Biochemist: The starting design is a nanobody with this sequence: EVQLVESGGGLVQAGGSLRLSCAASGFSLSTSDVYWYRQAPGKEREWVAAISVGGTTYYADSVKGRFTISRDNSKNTVYLQMNSLKPEDTAVYYCNVERLLGGGESDHYWGQGTQVTVSS

Its target is an AsnC family transcriptional regulator from Paracoccaceae: MNCVFVQFRCTPGKTYEVATAIYDREIVSELFSTSGDWDLIAKIYIPSDADVGHYLSEKLFDIPDIVRTLTTMTFKAF

Co-folded model of the target and the binder:
């Protein structure tokens, strides 16, 4: 399992709907609303042999009202 | 203005073929991963096929060997060739585009969908 963080920018006014949909997919270890240019951040564990882009698209990015994402790969937890 | 327009849907007999198109305007598909999804009445939207920027193709098990996704960057269009259609393929088909901006950042766009109906 590899840890990634995904930040989401949502259609204005849709952040709670998007957050609910993300949470219901049951693949997110933590999900927070955030200040600044992004609306949500999720901590996600991905199978080590999976293509990250394909996995995220299949599992999350079919949710409507996600406008922009930033996927951050990690190397090591301390 | 960014737009995605799906076309090519319709009514077809079981065993028949259709070719769907997803045409983009306002940006180039050459830097995008493109996905086809479908949603049947009363069911959740399901992933069907994908083509990466690099040309790698992926298919759901239910359509492997029958559907082929392809890209024509000169026409800024992605196609889904659907052969040997079955009644269970009946759905609204959606094009979803992940425009890769670099550094792990992406924009996401959806088309409005095109109806495919397969009669027995």
């Amino acid at each position: 399992m590899n840890c990634v963080f995904v930040q989401f920018r949502c259609t204005p006014g849709k952040t709670y709907e998007v957050a609910t949909a993300i949470y219901d997919r049951e693949i997110v270890s933590e999900l927070f609303s955030t200040s600044g240019d992004w609306d949500l951040i999720a901590k996600i564990y991905i199978p080590s042999d999976a293509d990250v882009g394909h996995y995220l698209s299949e599992k999350l990015f079919d949710i409507p009202d996600i406008v922009r994402t930033l996927t951050t790969m990690t190397f090591k937890a301390f | 203005e960014v737009q995605l327009v799906e076309s090519g849907g319709g009514l077809v007999q079981a065993g028949g073929s259709l070719r769907l198109s997803c045409a983009a305007s306002g940006f180039s598909l050459s830097t995008s991963d493109v996905y086809w999804y479908r949603q049947a009445p009363g069911k959740e939207r399901e992933w069907v096929a994908a083509i990466s920027v690099g040309g790698t193709t992926y298919y759901a098990d239910s359509v492997k060997g029958r559907f082929t996704i392809s890209r024509d960057n000169s026409k800024n269009t992605v196609y889904l060739q659907m052969n040997s259609l079955k009644p269970e393929d009946t759905a609204v088909y959606y094009c979803n585009v992940e425009r890769l901006l670099g550094g792990g950042e992406s924009d996401h766009y959806w088309g409005q969908g095109t109806q495919v109906t397969v009669s027995s």

How does it sit?

Structural biologist: Every structure and binding outcome here is computed, not measured. Numbering is sequential along each chain, and residues are the binder's unless marked as the target's. In CDR3, Gly104, Ser106 and His108 form backbone hydrogen bonds with a target strand at Thr71, Thr69 and Val67, while Glu105 and Asp107 form salt bridges with target Arg68. Tyr35, Tyr37, Trp47 and Tyr58 meet a target helix at His54 and Ser57.

Biochemist: The first step, R99Y with L100K, replaces two CDR3 residues lacking steady target contacts. True or false: predicted binding weakens.

Structural biologist: False; it tightens, making this the parent, the best design so far and the base for further replacements. Neither new residue holds the target, but Leu101 now meets target Arg68, suggesting an indirect effect.

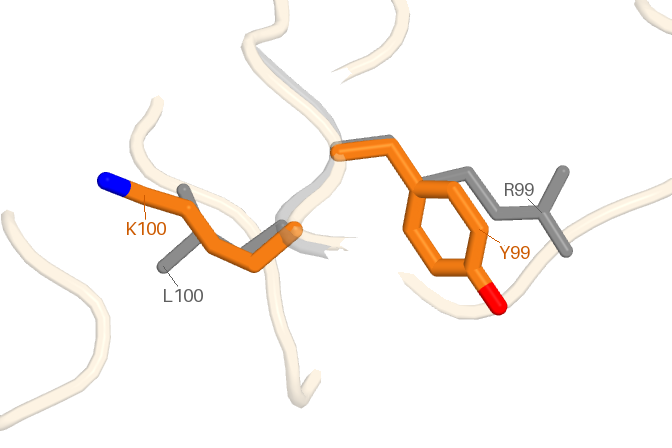
R99Y and L100K, old side chains gray and new orange, with no target residue (blue in close-ups) near enough to draw. The close-ups each come from a single predicted structure, whose polar contacts are dashed; the text counts only contacts that most of the models share.

Biochemist: In CDR3, Glu98 rests on target Phe61 and Tyr99 has no steady partner. Is binding predicted to be better with E98Q and Y99D?

Structural biologist: Yes, better, and both carry forward. Gln98 keeps target Phe61 and adds a hydrogen bond to target Ser57; Asp99 stays unengaged. A neutral amide may suit that aromatic neighbour, though either replacement could be responsible.

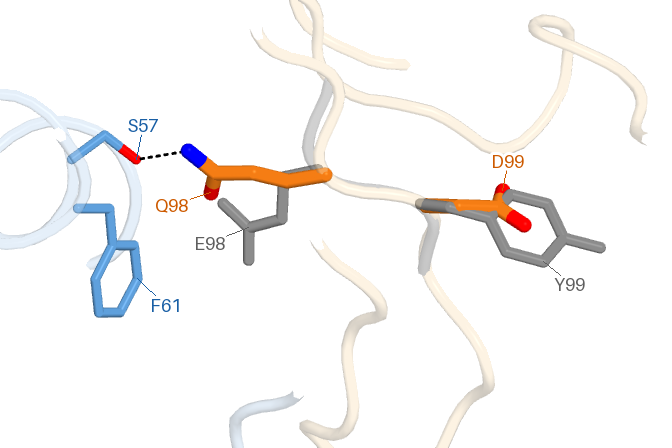
E98Q and Y99D, with target Ser57 and Phe61.

Biochemist: Tyr58 in CDR2 lies against target His54, and Leu101 against target Arg68. How does Y58W with L101E compare in predicted affinity?

Structural biologist: It closely matches the parent, which stays. Trp58 adds target Asp51, but Glu101 only grazes target Arg68, Glu105 loses packing, and Tyr35 trades a hydrogen bond for packing. Gains and losses may cancel.

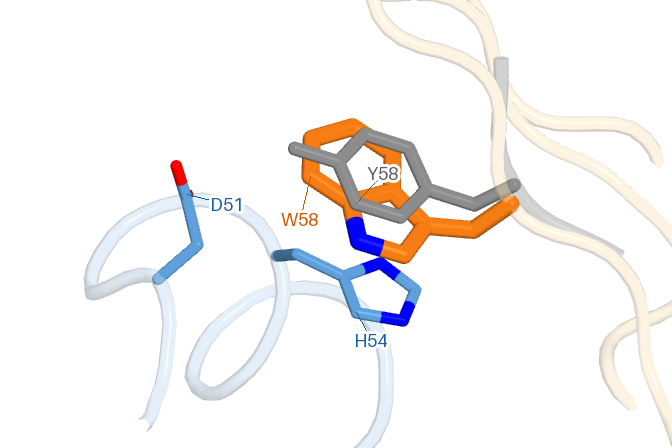
Y58W, with target Asp51 and His54.

Biochemist: Tyr35 in CDR1 hydrogen-bonds to target Ser57, and Asp107 pairs with target Arg68. Do Y35F and D107E improve complementarity?

Structural biologist: No, predicted binding is essentially unchanged, so the parent stands. Phe35 still touches target Ser57 and Glu107 keeps the salt bridge, so the tyrosine hydroxyl seems dispensable.

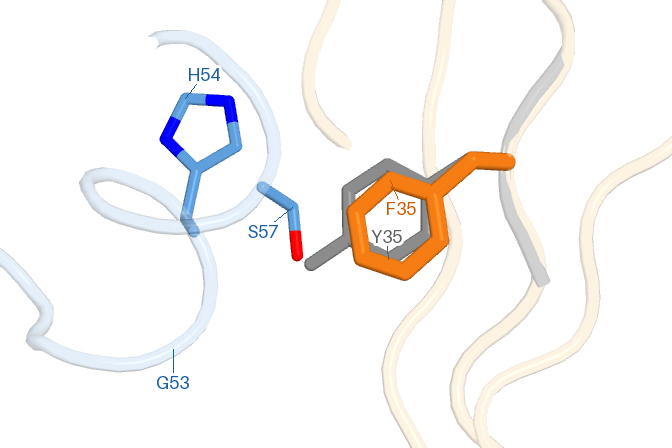
Y35F, with target Gly53, His54 and Ser57.

Biochemist: G104F, E105Y and S106I alter the stretch bonded to target Thr71 and Thr69, where Glu105 contacts target Trp38 and Arg68. True or false: modelled binding loosens.

Structural biologist: True, greatly. The pose changes, with Phe104 and Ile106 bonding to the backbone of target Met73 and Thr71. The added bulk or lost salt bridge may shift the strand's register.

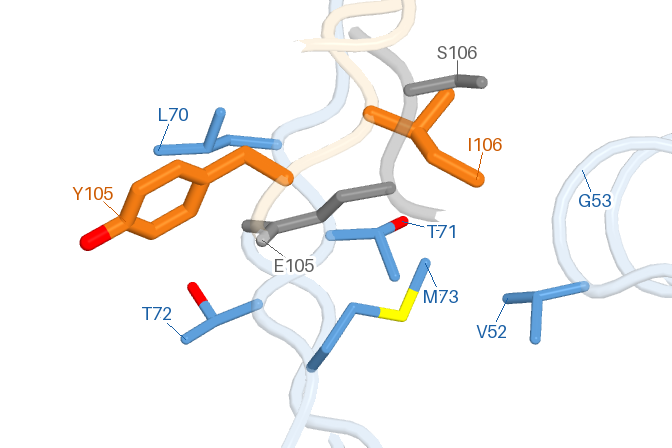
E105Y and S106I near target Val52, Thr71 and Thr72, with the parent laid onto the new pose.

Biochemist: Asn96 in CDR3 just brushes target Phe61, and Glu105 pairs with target Arg68. Is binding expected to be better with N96D and E105N?

Structural biologist: No, far worse. No reliable pose emerges, so contacts cannot explain it.

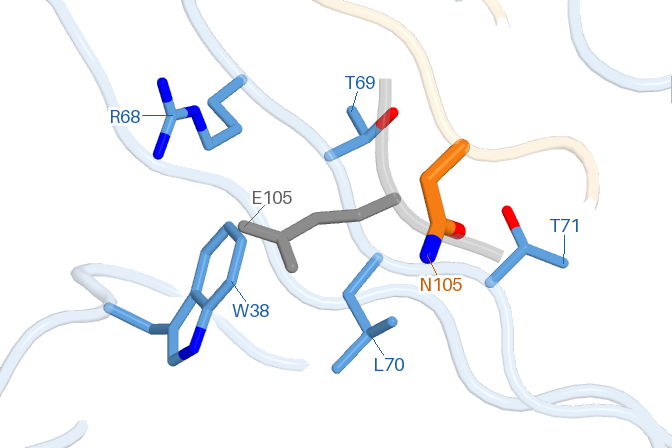
E105N laid onto the parent's pose, near target Trp38 and Arg68.

Biochemist: Y58V, G104E and S106K replace residues touching target His54, Thr71 and Thr69, respectively. How does the affinity compare?

Structural biologist: It is predicted to fall far short of the parent's. The binder cannot be placed with confidence; perhaps both helix and strand contacts suffer.

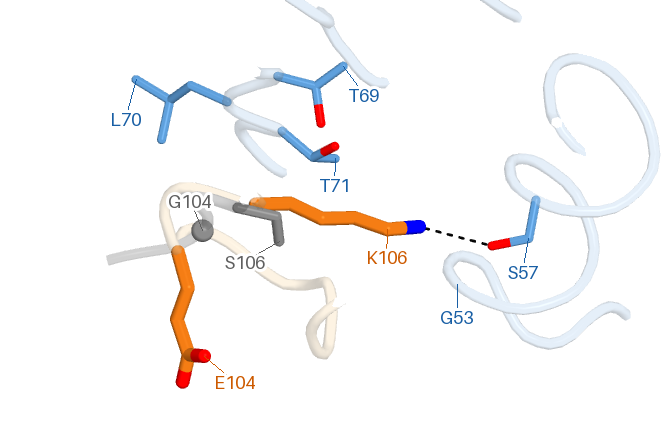
S106K and G104E, with target Ser57, Thr69 and Thr71.

Biochemist: Tyr35 bonds to target Ser57, Gly102 in CDR3 has no steady contact, and Glu105 meets target Trp38 and Arg68. Do Y35T, G102P and E105I improve the fit?

Structural biologist: Yes, predicted binding improves, and this becomes the parent. Thr35 keeps the bond to target Ser57, though Gln98 loses its own. Ile105 gives up the salt bridge and lies against target Arg68 and Leu70. That nonpolar packing may help, and Pro102, without a steady contact, may stiffen the loop, but their contributions are inseparable.

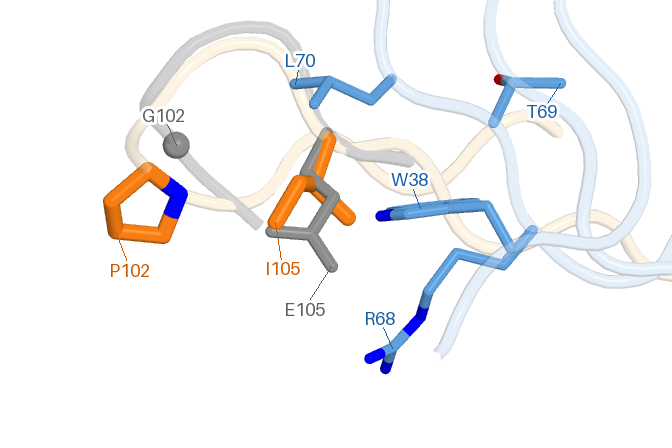
E105I and G102P, with target Trp38, Arg68 and Leu70.

Biochemist: G104N and D107N replace the partners of target Thr71 and Arg68. True or false: predicted binding is weaker than the parent's.

Structural biologist: True, much weaker. In a different pose, Asn104 bonds through its backbone to target Ser35, and Asn107 has no lasting partner. Losing glycine's flexibility or the negative charge could unseat the strand.

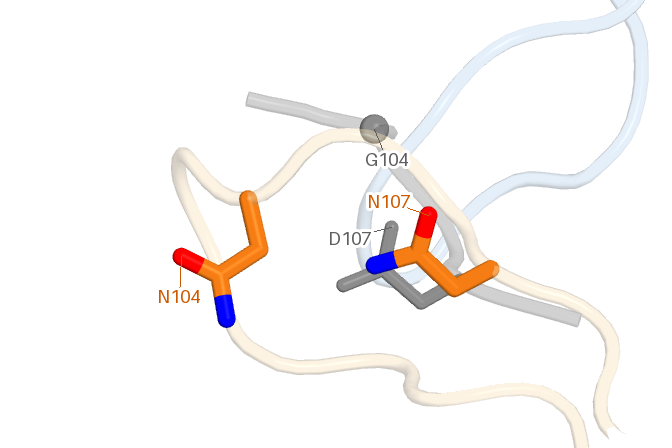
G104N and D107N, with the parent laid onto the new pose and no target residue close enough to draw.

Biochemist: Gly103 grazes target Leu70, while Gly104 and Ser106 bond to the target strand. Is modelled binding better with G103R, G104A and S106A?

Structural biologist: No, far worse. The binder moves, Arg103 meets target Tyr16, and neither alanine holds the target. The glycines may permit a backbone shape needed for pairing.

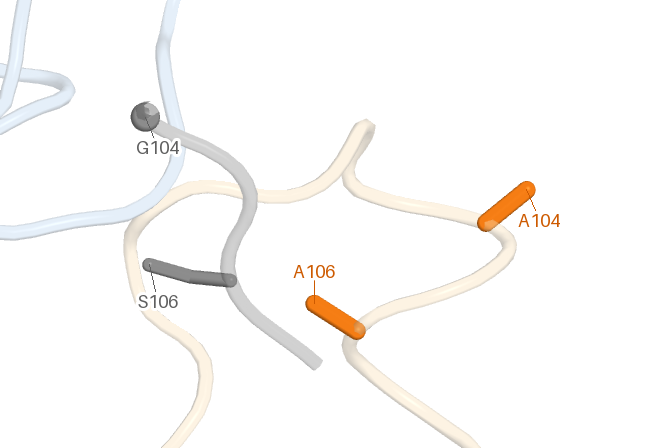
G104A and S106A, with the parent laid onto the new pose and no target residue within drawing range.

Biochemist: Thr35 bonds to target Ser57, and Asp99 has no steady partner. Where do T35Y and D99P leave predicted affinity?

Structural biologist: Short of the parent's. Tyr35 hydrogen-bonds to target His54 and Ser57, while Gln98 regains target Ser57 but leaves target Phe61. That lost packing may outweigh the new bonds, or proline may strain the loop.

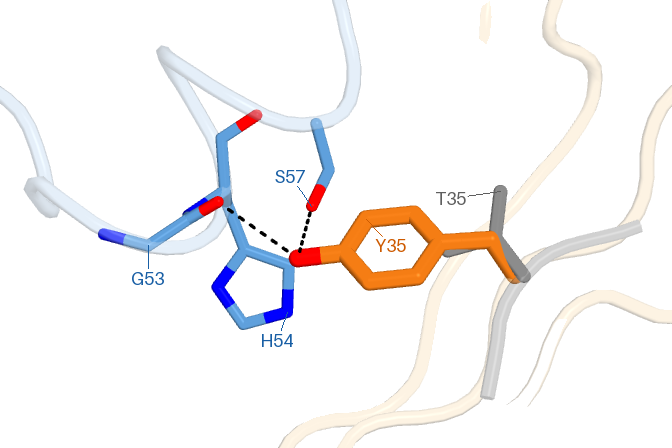
T35Y, with target Gly53, His54 and Ser57.

Biochemist: Tyr58 leans on target His54, and Asp107 pairs with target Arg68. Do Y58I and D107S improve complementarity?

Structural biologist: No, computed binding worsens sharply, with no dependable pose. Losing the ring, the charge or both could be responsible.

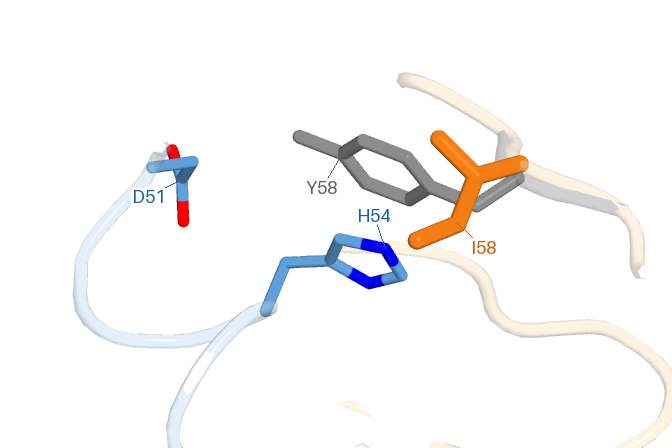
Y58I laid onto the parent's pose, near target Asp51 and His54.

Biochemist: Gln98 touches target Phe61, and Ile105 target Arg68 and Leu70. True or false: Q98F with I105S weakens predicted binding.

Structural biologist: True, by a lot. Those contacts persist and Phe98 also reaches target Ser57, but Thr35 and Gly104 lose their hydrogen bonds to the target. The ring may crowd Thr35, and serine may support the strand poorly.

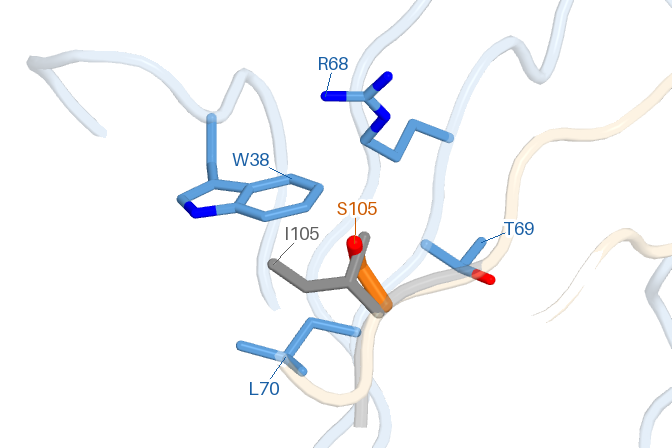
I105S, with target Trp38, Arg68 and Leu70.

Biochemist: Starting from those same parent contacts, is binding expected to be better with Q98F and I105Y?

Structural biologist: No, far worse. Tyr105 lies against target Trp38 and Leu70, Phe98 again meets target Ser57 and Phe61, and Thr35 again loses its bond. That casts suspicion on Q98F without isolating it.

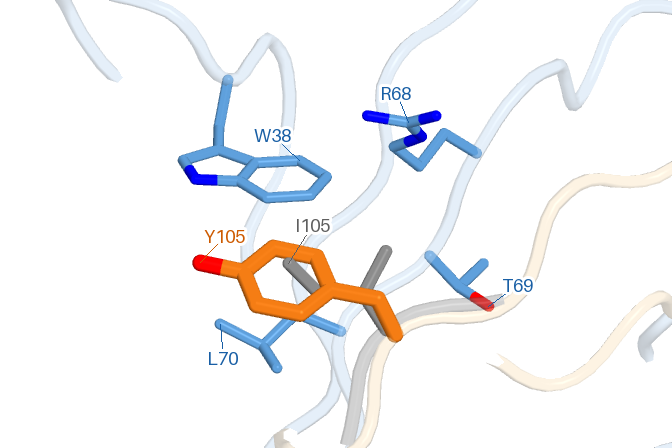
I105Y, with target Trp38, Arg68 and Leu70.

Biochemist: Thr35 bonds to target Ser57, and Gly104 to target Thr71. How does affinity compare after T35S and G104R?

Structural biologist: It is predicted to fall far below the parent's, and no trustworthy pose emerges. As with other Gly104 replacements, a side chain there may disturb strand pairing, though Ser35 could contribute.

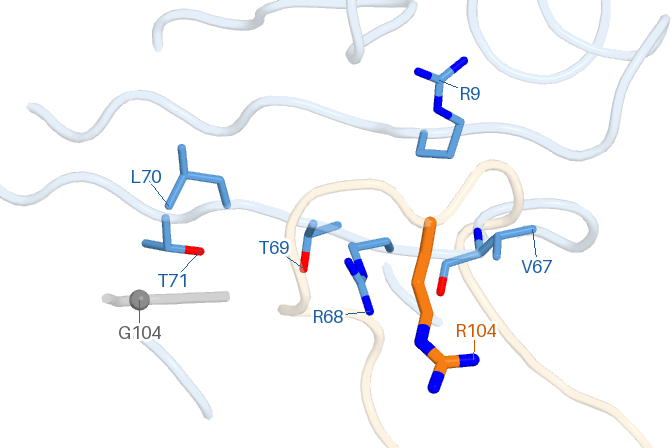
G104R laid onto the parent's pose, near target Arg68, Leu70 and Thr71.

Biochemist: Leu101 skims target Arg68, Ile105 covers target Arg68 and Leu70, and Ser106 bonds to target Thr69. Do L101F, I105V and S106Y improve the fit?

Structural biologist: No, predicted binding worsens greatly, leaving the parent in place. Phe101 has no steady contact, Val105 keeps both partners, and Tyr106 keeps its backbone bond while adding target Phe61. These contacts don't explain the drop.

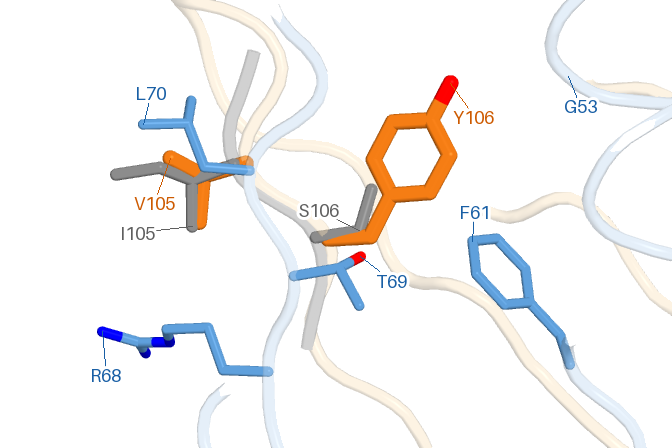
S106Y and I105V, with target Phe61, Arg68, Thr69 and Leu70.

Biochemist: Which design is best overall?

Structural biologist: The one carrying Y35T, E98Q, R99D, L100K, G102P and E105I, predicted to bind far better than the start, with a confidently modelled interface: EVQLVESGGGLVQAGGSLRLSCAASGFSLSTSDVTWYRQAPGKEREWVAAISVGGTTYYADSVKGRFTISRDNSKNTVYLQMNSLKPEDTAVYYCNVQDKLPGGISDHYWGQGTQVTVSS

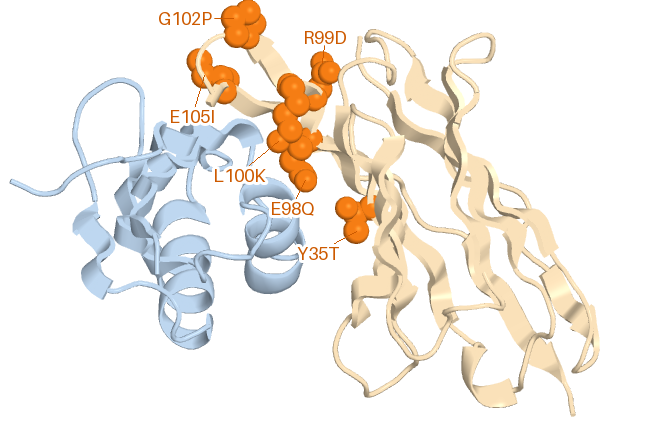
The final complex, target pale blue and binder pale orange, with side chains that differ from the start as orange spheres.

Biochemist: What does this target want from a binder?

Structural biologist: The predictions favor a CDR3 paired with the target strand: glycine at 104, small serine at 106, isoleucine at 105 against target Leu70, and an acid at 107 for target Arg68. They also favor glutamine at 98 beside target Phe61, threonine at 35 by target Ser57, and an aromatic at 58 against target His54. Tyr37, Trp47, His108 and Trp110 supply further contacts but are never varied. The predictions disfavor replacing Gly104, enlarging Ser106, neutralizing Asp107 or putting phenylalanine at 98, although each preference is inferred from replacements made in combination.